The starting design is a nanobody modelled against a CwlJ-like spore germination cell wall hydrolase from Parvularcula.

Target: MRRAAILSLFLLLACSPDPEPAPAPSPVPQTERADAALPTEELVCLATAAYFEARGEGEEGMAAVAHVVMNRAESEAYPDTPCAVVTQRRGRSCQFSWYCDGKPDQPKNLARYAEALTVARAVMNGEAPDPTDGATMFHASRSTPYWAQHASMTAEIGSHRFYRLD

Starting nanobody: QVQLQESGGGLVQAGGSLRLSCAASGRTLSDDLVGWFRQAPGTEREFVAAIFAINGVTYYADSVKGRFTISIDKAKNTVYLQMNSLKPEDTAVYYCAAQEMGLSSDSEDYWGQGTQVTVSS

Co-folded model of the target and the binder:
Amino acid sequence: MRRAAILSLFLLLACSPDPEPAPAPSPVPQTERADAALPTEELVCLATAAYFEARGEGEEGMAAVAHVVMNRAESEAYPDTPCAVVTQRRGRSCQFSWYCDGKPDQPKNLARYAEALTVARAVMNGEAPDPTDGATMFHASRSTPYWAQHASMTAEIGSHRFYRLD
Amino acid sequence: QVQLQESGGGLVQAGGSLRLSCAASGRTLSDDLVGWFRQAPGTEREFVAAIFAINGVTYYADSVKGRFTISIDKAKNTVYLQMNSLKPEDTAVYYCAAQEMGLSSDSEDYWGQGTQVTVSS
Repeated sequence: MRRAAILSLFLLLACSPDPEPAPAPSPVPQTERADAALPTEELVCLATAAYFEARGEGEEGMAAVAHVVMNRAESEAYPDTPCAVVTQRRGRSCQFSWYCDGKPDQPKNLARYAEALTVARAVMNGEAPDPTDGATMFHASRSTPYWAQHASMTAEIGSHRFYRLD
Repeated sequence: QVQLQESGGGLVQAGGSLRLSCAASGRTLSDDLVGWFRQAPGTEREFVAAIFAINGVTYYADSVKGRFTISIDKAKNTVYLQMNSLKPEDTAVYYCAAQEMGLSSDSEDYWGQGTQVTVSS
């Protein structure tokens, strides 16, 4: 005779809340770049920026964009979290134009987004080297913005040129 | 509508000083490259000085280094050009310009109407 019907799962269907707001500023910086192993809103912001700016440019292109976001977040001149950097406004537009273009910001290419998440996690965890040598700016290689002649070009990766403003 | 308004130009004797102002409205300059250009009659417009608003780093044309100083007051949304030890060769219309520095490929340029600086010998 059978013993112990494992009592069923009460999988409660909870309503999914909206994504949590960005967490409070981190305490005193730790020795590692990122301490948490859990997926965070910050990781999603970083991966989304890498996806929209550099999907189709491979892991190095996505890592370059992700490092620019992290380099900004670590500088006193910019907002101090990846999400705050990625959503930063610039007058009536945004630092990342895709954030303010009025189009859905949900990635449609899931394979490229999975790549972006993997790269962003490695960058946030300090496991990916910075191919941009501390850059905080970039532009498309096909453009020639005037400001670039006053900046220090540190890398050209994929279809982007990367700069420090020093 | 974005507007740049220059002021502070005029007539000054050689060796004198002027301070130009460029007040911006319709956008915040906080992330722009802001600069001054000048044009004398019969010449091409030339670069004078620029400042990255985000971090305050400055650049100067060789002809003005040590005499001119560019600065920004973010609270007033205004860029200044302090011009010392003025020479007749500095006589020109001075234009303020700003370029957007977003991470998008779309960079827009904005220009003021210009202010006349005349340096008499």

The binder's CDR3 reaches across target Arg90, Gln95, Met137 and Phe138. CDR2 lies against target Ala77, Tyr78, His150 and Leu165, while CDR1 and two framework phenylalanines meet target Tyr146, Trp147 and His150.

All structures and binding effects here are computational predictions, not measurements. Numbering is sequential along each chain, with no antibody scheme. Every replacement is made in the parent, the best binder so far.

## Trial 1: Position 55

Problem: Does Asn55→Ser leave the target bound more firmly than the parent does?

Solution: No, far less firmly, by prediction. In CDR2, Asn55 hydrogen-bonds to the backbone of target Leu165. Serine only grazes that residue, probably being too short to keep the bond.

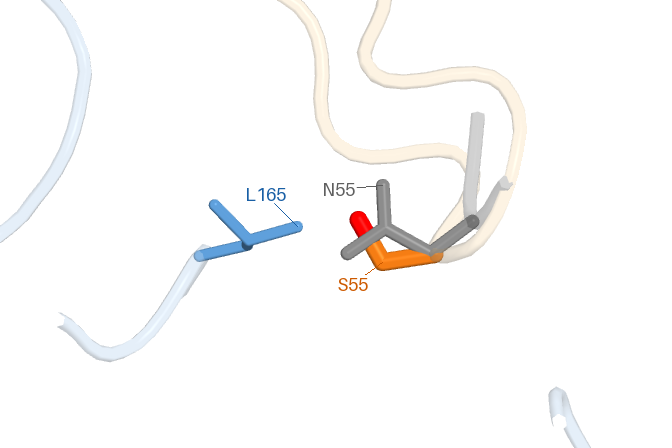
Asn55→Ser beside target Leu165, with the old side chain gray, the new one orange and target residues blue. Only one of the repeated predictions is pictured each time, with dashes for its possible hydrogen bonds; the discussion ignores those that don't recur across predictions.

## Trial 2: Positions 101 and 106

Problem: Is Met101→Val/Asp106→Arg a poorer binder than the parent?

Solution: Yes, it is predicted to be much poorer, with no reliable placement on the target. In CDR3, Met101 nestles against target Met137, Trp147 and Leu165, while Asp106 skims target Arg90. Lost hydrophobic reach or a new like charge could be responsible.

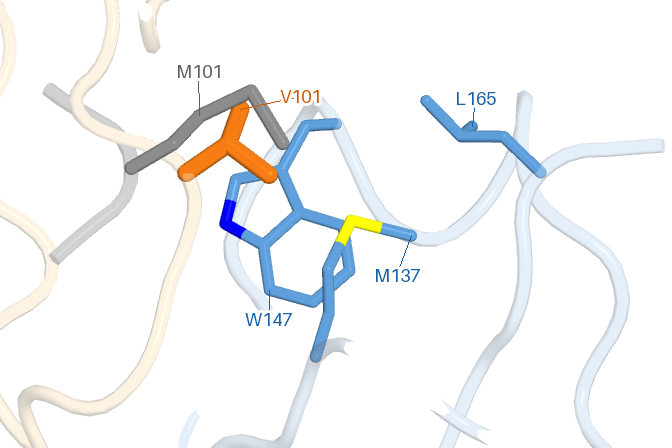
Met101→Val with target Met137, Trp147 and Leu165.

## Trial 3: Position 101

Problem: Does Met101→Val alone make the binder stickier?

Solution: No, far less sticky in the model, and again without a dependable pose. This replacement suffices for a large loss. Short, branched valine probably cannot span the hydrophobic patch that flexible methionine covers.

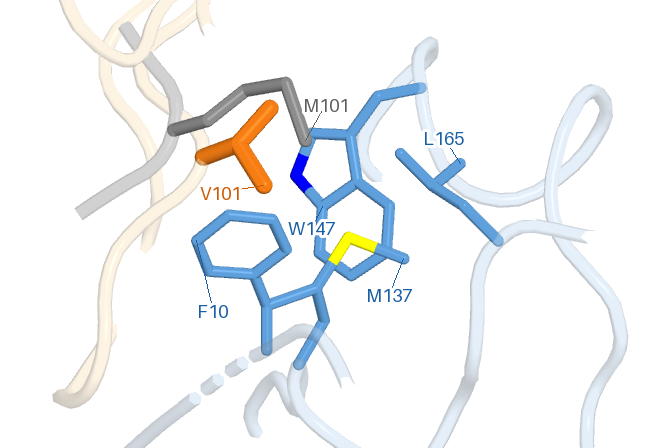
Met101→Val with target Phe10, Met137, Trp147 and Leu165.

## Trial 4: Position 29

Problem: Is it correct that Leu29→Phe outperforms the parent?

Solution: No, predicted binding is on par. Neither side chain makes lasting target contact from this CDR1 position, which may explain the indifference. The parent keeps leucine.

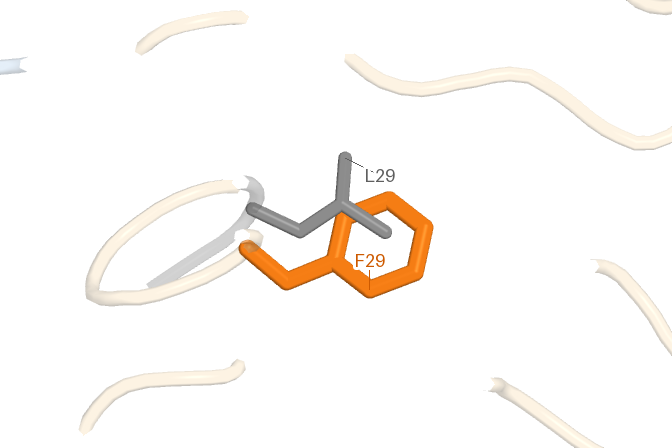
Leu29→Phe, with no target residue close enough to draw.

## Trial 5: Positions 54, 99 and 101

Problem: Is Ile54→Tyr/Gln99→Val/Met101→Asp an improvement or a regression?

Solution: A large predicted regression, with the pose left uncertain. Ile54 rests on target Ala77 and Tyr78, and Gln99 hydrogen-bonds to the backbone of target Tyr146 and Trp147. Valine's side chain cannot form those bonds, and aspartate brings charge to Met101's greasy patch. Any of the three could contribute.

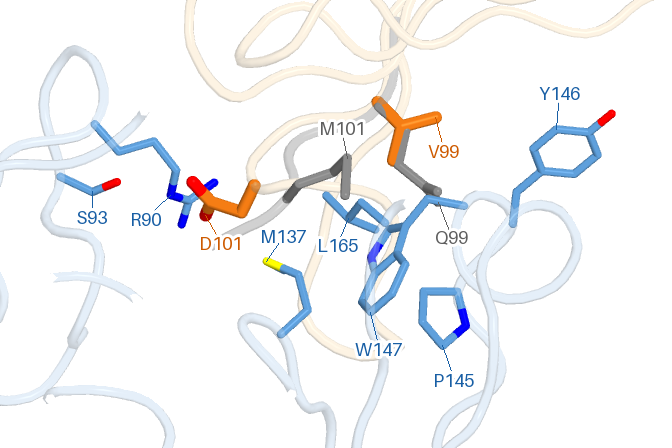
Met101→Asp and Gln99→Val laid onto the parent's pose, near target Met137, Tyr146, Trp147 and Leu165.

## Trial 6: Positions 27 and 103

Problem: Does Arg27→Ser/Leu103→Pro hold the target more firmly?

Solution: No, the computed hold is much weaker, and no trustworthy pose emerges. Serine removes a like charge near target Arg90. However, Leu103 fits against target Arg72, Phe96, Met137 and Phe138 and shares a backbone hydrogen bond with target Gln95. Proline, compact and lacking a backbone NH, may disrupt that arrangement.

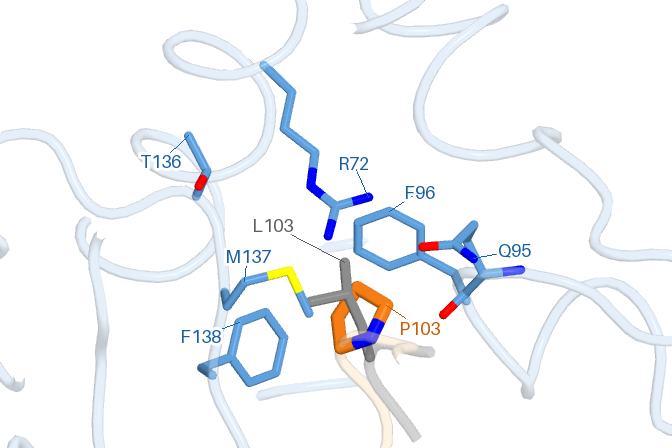
Leu103→Pro among target Arg72, Gln95, Phe96, Met137 and Phe138.

## Trial 7: Positions 33, 52 and 103

Problem: Is Leu33→Phe/Phe52→Arg/Leu103→Ile a poorer binder?

Solution: Yes, far poorer by prediction, with no convincing fit. In the parent, Leu33 leans on target Tyr146 and Trp147, and Phe52 on target His150 and Leu165. Added bulk, added charge and altered branching at 103 disturb three nonpolar contacts together, so the cause is unresolved.

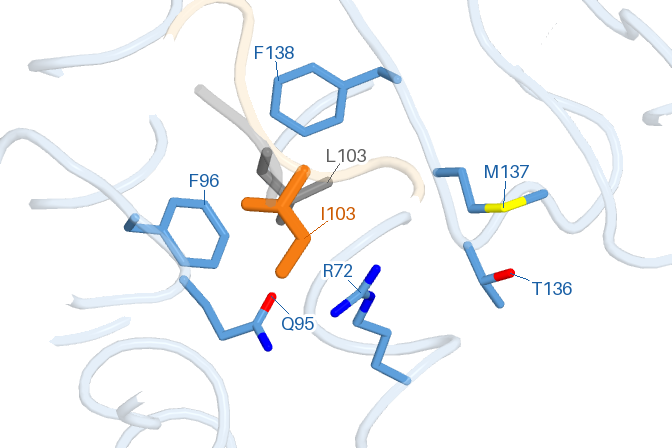
Leu103→Ile near target Arg72, Phe96, Met137 and Phe138.

## Trial 8: Positions 31, 101 and 103

Problem: Does Asp31→Tyr/Met101→Val/Leu103→Tyr make the binder stickier?

Solution: No, it is predicted to be far less sticky and cannot be placed reliably. The tyrosines replace Asp31, which hydrogen-bonds to target Gln95, and the well-surrounded Leu103. Since Val101 alone is so damaging, we learn little about either.

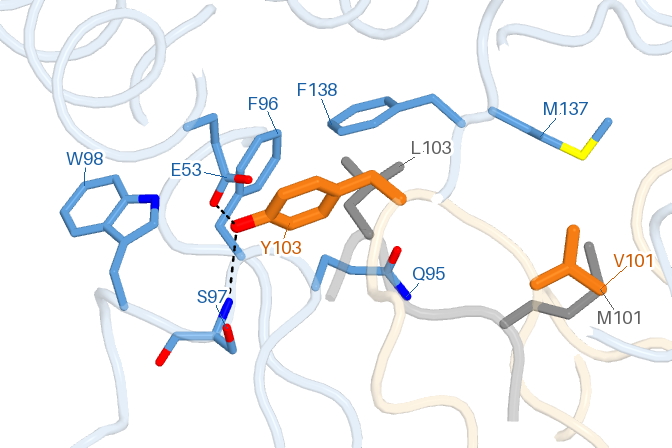
Leu103→Tyr and Met101→Val near target Gln95, Phe96, Met137 and Phe138.

## Trial 9: Positions 100, 104 and 105

Problem: Does Glu100→Gln/Ser104→Asn/Ser105→Ala outperform the parent?

Solution: No, it falls far short in the prediction, and its pose is doubtful. Neutral glutamine cannot keep Glu100's salt bridge with target Arg90. Ser104 only brushes target Gln95 and Ser97, and Ser105 has no stable contact, though both might influence CDR3's shape.

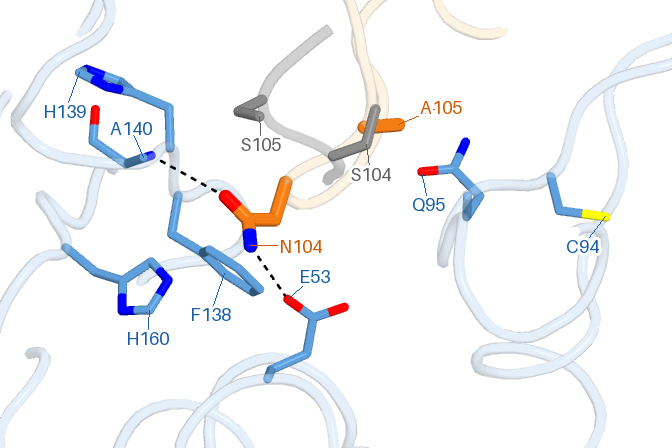
Ser104→Asn and Ser105→Ala near target Glu53, Cys94, Gln95 and Phe138.

## Trial 10: Positions 31, 54 and 103

Problem: Is Asp31→Pro/Ile54→Lys/Leu103→Arg an improvement or a regression?

Solution: A steep computed regression, without a credible pose. Proline cannot supply Asp31's hydrogen bond to target Gln95, and two hydrophobic contacts become positively charged. Arginine may be particularly awkward at 103, beside target Arg72.

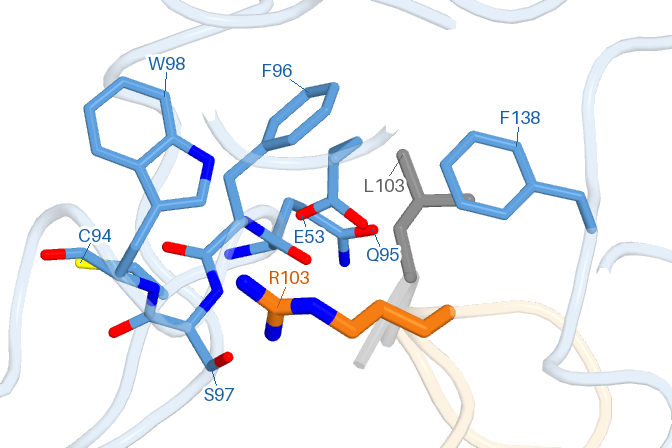
Leu103→Arg laid onto the parent's pose, near target Glu53, Phe96, Trp98 and Phe138.

## Trial 11: Positions 52, 104 and 105

Problem: Does Phe52→Leu/Ser104→Ile/Ser105→Met bind the target more firmly?

Solution: No, much less firmly in the model, which finds no secure placement. The ring against target His150 and Leu165 disappears, and two small polar residues become bulky and greasy. Lost packing and crowding are both plausible.

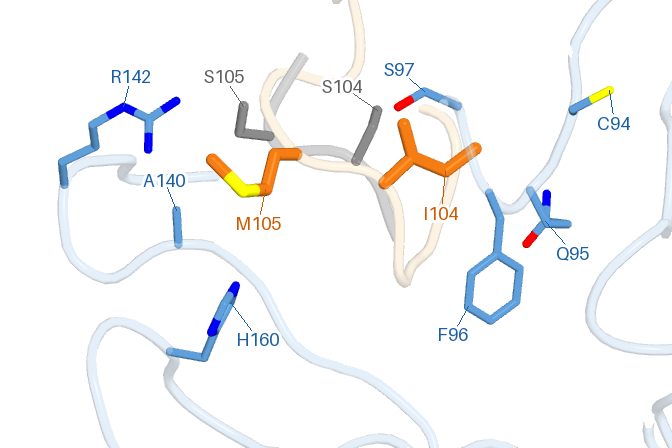
Ser104→Ile and Ser105→Met near target Cys94, Gln95, Phe96 and Ser97.

## Trial 12: Position 102

Problem: Is Gly102→Leu a poorer binder than the parent?

Solution: No, it is predicted to bind better, and it becomes the parent. Glycine hardly reaches its neighbors, whereas leucine settles against target Arg90, Ser93 and Gln95, apparently filling unused space. The pose shifts: Asp31 takes over the salt bridge with target Arg90 from Glu100, and Leu103 gains another hydrogen bond to target Gln95.

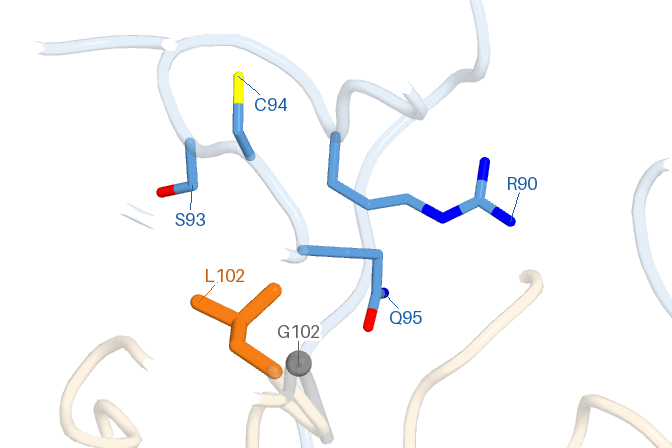
Gly102→Leu with the old binder laid onto the new pose, near target Arg90, Ser93, Cys94 and Gln95.

## Trial 13: Positions 30, 54 and 59

Problem: Does Ser30→Arg/Ile54→Glu/Tyr59→Leu make the binder stickier?

Solution: No, predicted stickiness drops sharply, and the pose becomes unreliable. Arginine adds positive charge near target Arg90, and glutamate replaces a nonpolar contact with target Ala77 and Tyr78. Leucine lacks the ring and hydroxyl with which Tyr59 engages target His150. Each is a possible cost.

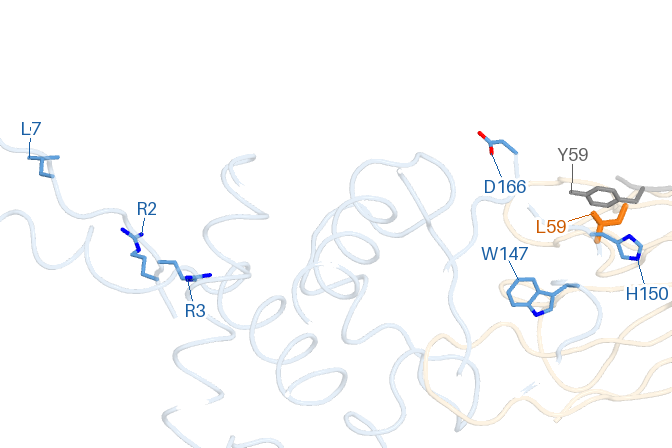
Tyr59→Leu near target Trp147, His150 and Asp166.

## Trial 14: Positions 57, 58 and 104

Problem: Does Val57→Ile/Thr58→Arg/Ser104→Leu outperform the parent?

Solution: No, it is predicted to do far worse, with no dependable fit. Val57 and Thr58 have little or no target contact. Ser104, however, now hydrogen-bonds to target Glu53, Ser97 and the Gln95 backbone. Losing its hydroxyl is the likeliest explanation, though that change is not isolated.

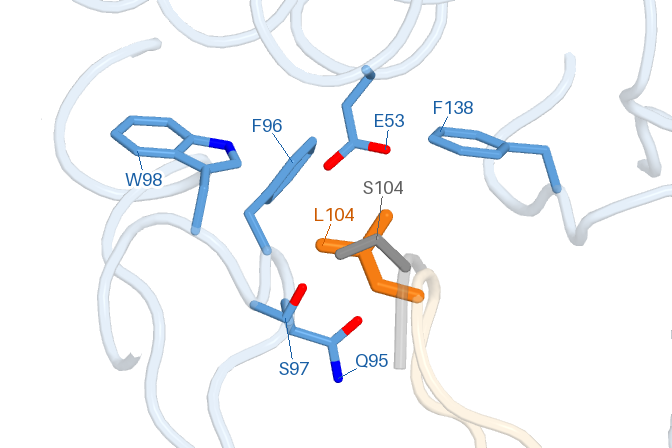
Ser104→Leu near target Glu53, Gln95 and Ser97.

## Trial 15: Positions 29 and 54

Problem: Is Leu29→Phe/Ile54→Val an improvement or a regression?

Solution: A predicted improvement, and both replacements carry forward. Valine keeps the contact with target Ala77 and Tyr78, while Phe29 has no lasting partner. The pose shifts, bringing Val57 against target Asp166, and Asp31 trades its salt bridge for hydrogen bonds to target Gln88 and Arg90. Phe29 alone made little difference earlier, hinting at Val54, but that was a different parent.

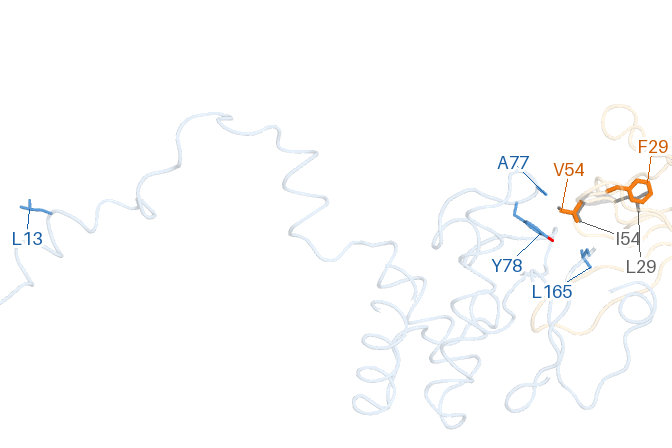
Ile54→Val and Leu29→Phe with target Leu13, Ala77, Tyr78 and Leu165.

## Trial 16: Positions 33, 105 and 108

Problem: Does Leu33→Tyr/Ser105→Gly/Glu108→Arg hold the target more firmly?

Solution: Yes, more firmly by prediction, so all three join the parent. Tyr33 retains target Tyr146 and Trp147 and reaches target His150, adding packing and a hydrogen bond, while Tyr59 loses its bond to that histidine's backbone. Gly105 gives up a hydrogen bond to the target Cys94 backbone, and position 108 stays out of contact. Thr28 gains a hydrogen bond to target Arg90, and Asp31 exchanges its recent hydrogen bonds for the salt bridge again. Tyrosine is an appealing explanation, but the credit cannot be separated.

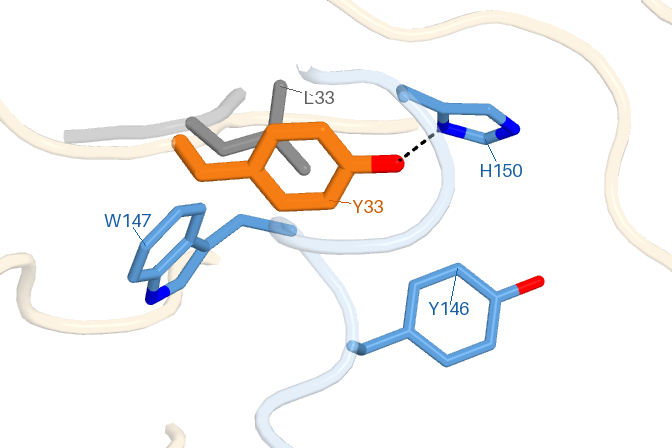
Leu33→Tyr against target Tyr146, Trp147 and His150.

## Trial 17: Position 101

Problem: Is Met101→Ile a poorer binder than the parent?

Solution: Yes, it is predicted to be poorer. Isoleucine keeps target Met137, Trp147 and the hydrogen bond to Gln95, but misses target Leu165. CDR2 contacts rearrange, and Asn55 loses its bond to that leucine's backbone. As with valine, a shorter, branched side chain seems to lack the reach.

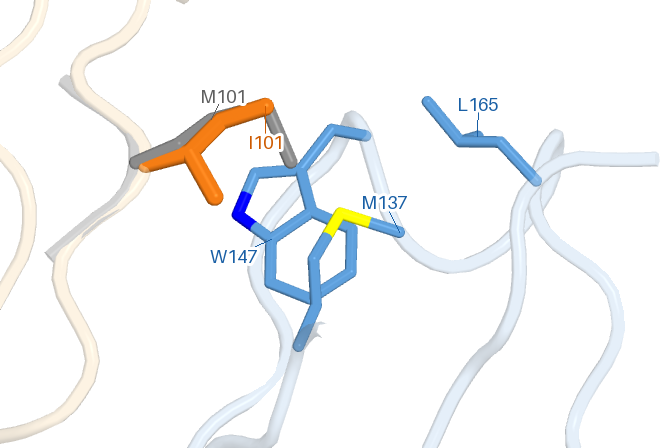
Met101→Ile with target Met137, Trp147 and Leu165.

## Trial 18: Positions 28, 30 and 101

Problem: Does Thr28→Ile/Ser30→Val/Met101→Ile make the binder stickier?

Solution: No, far less sticky in the model. Ile101 again misses target Leu165. Thr28 and Ser30 both hydrogen-bond to target Arg90, whereas Ile28 loses contact and Val30 merely rests against it. Asp32's salt bridge to that arginine also goes. The drop exceeds that of Ile101 alone, suggesting this polar cluster matters.

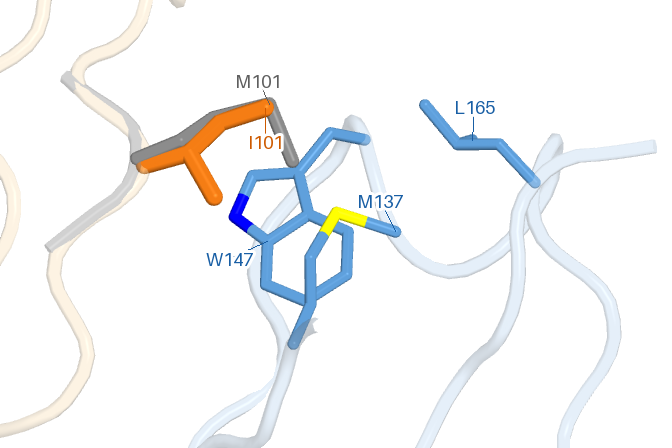
Met101→Ile in the triple variant, beside target Met137, Trp147 and Leu165.

## The resulting design

The best design comes from trial 16 and carries Leu29→Phe/Leu33→Tyr/Ile54→Val/Gly102→Leu/Ser105→Gly/Glu108→Arg. It is predicted to bind far better than the start, with a confidently modelled interface.

Final nanobody: QVQLQESGGGLVQAGGSLRLSCAASGRTFSDDYVGWFRQAPGTEREFVAAIFAVNGVTYYADSVKGRFTISIDKAKNTVYLQMNSLKPEDTAVYYCAAQEMLLSGDSRDYWGQGTQVTVSS

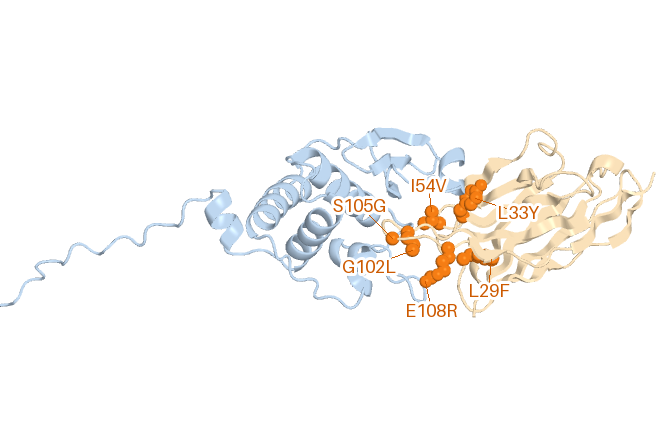
The whole final complex, with the target pale blue, the binder pale orange and side chains that differ from the start as orange spheres.

## What this target wants

The predictions favor a hydrophobic CDR3 core: long, unbranched Met101 across target Met137, Trp147 and Leu165, Leu102 against target Arg90, Ser93 and Gln95, and Leu103 among target Arg72, Phe96, Met137 and Phe138. Polar residues flank it, with Gln99 bonding to the target's Tyr146 and Trp147 backbone and Ser104 to target Glu53 and Ser97.

Around target Arg90, they favor hydroxyls and acids in CDR1: Thr28, Ser30, Asp31 and Asp32. Binder aromatics at 33, 37, 47, 52 and 59 cover target Tyr146, Trp147 and His150. In CDR2, small nonpolar Val54 suits target Ala77 and Tyr78, and Asn55 reaches the target Leu165 backbone.

The clearest things to avoid are valine or isoleucine at 101 and serine at 55, each predicted to weaken binding on its own. Combined replacements also caution, less directly, against charge at the hydrophobic contacts, replacing Leu103, enlarging Ser104 and stripping the hydroxyls that face target Arg90.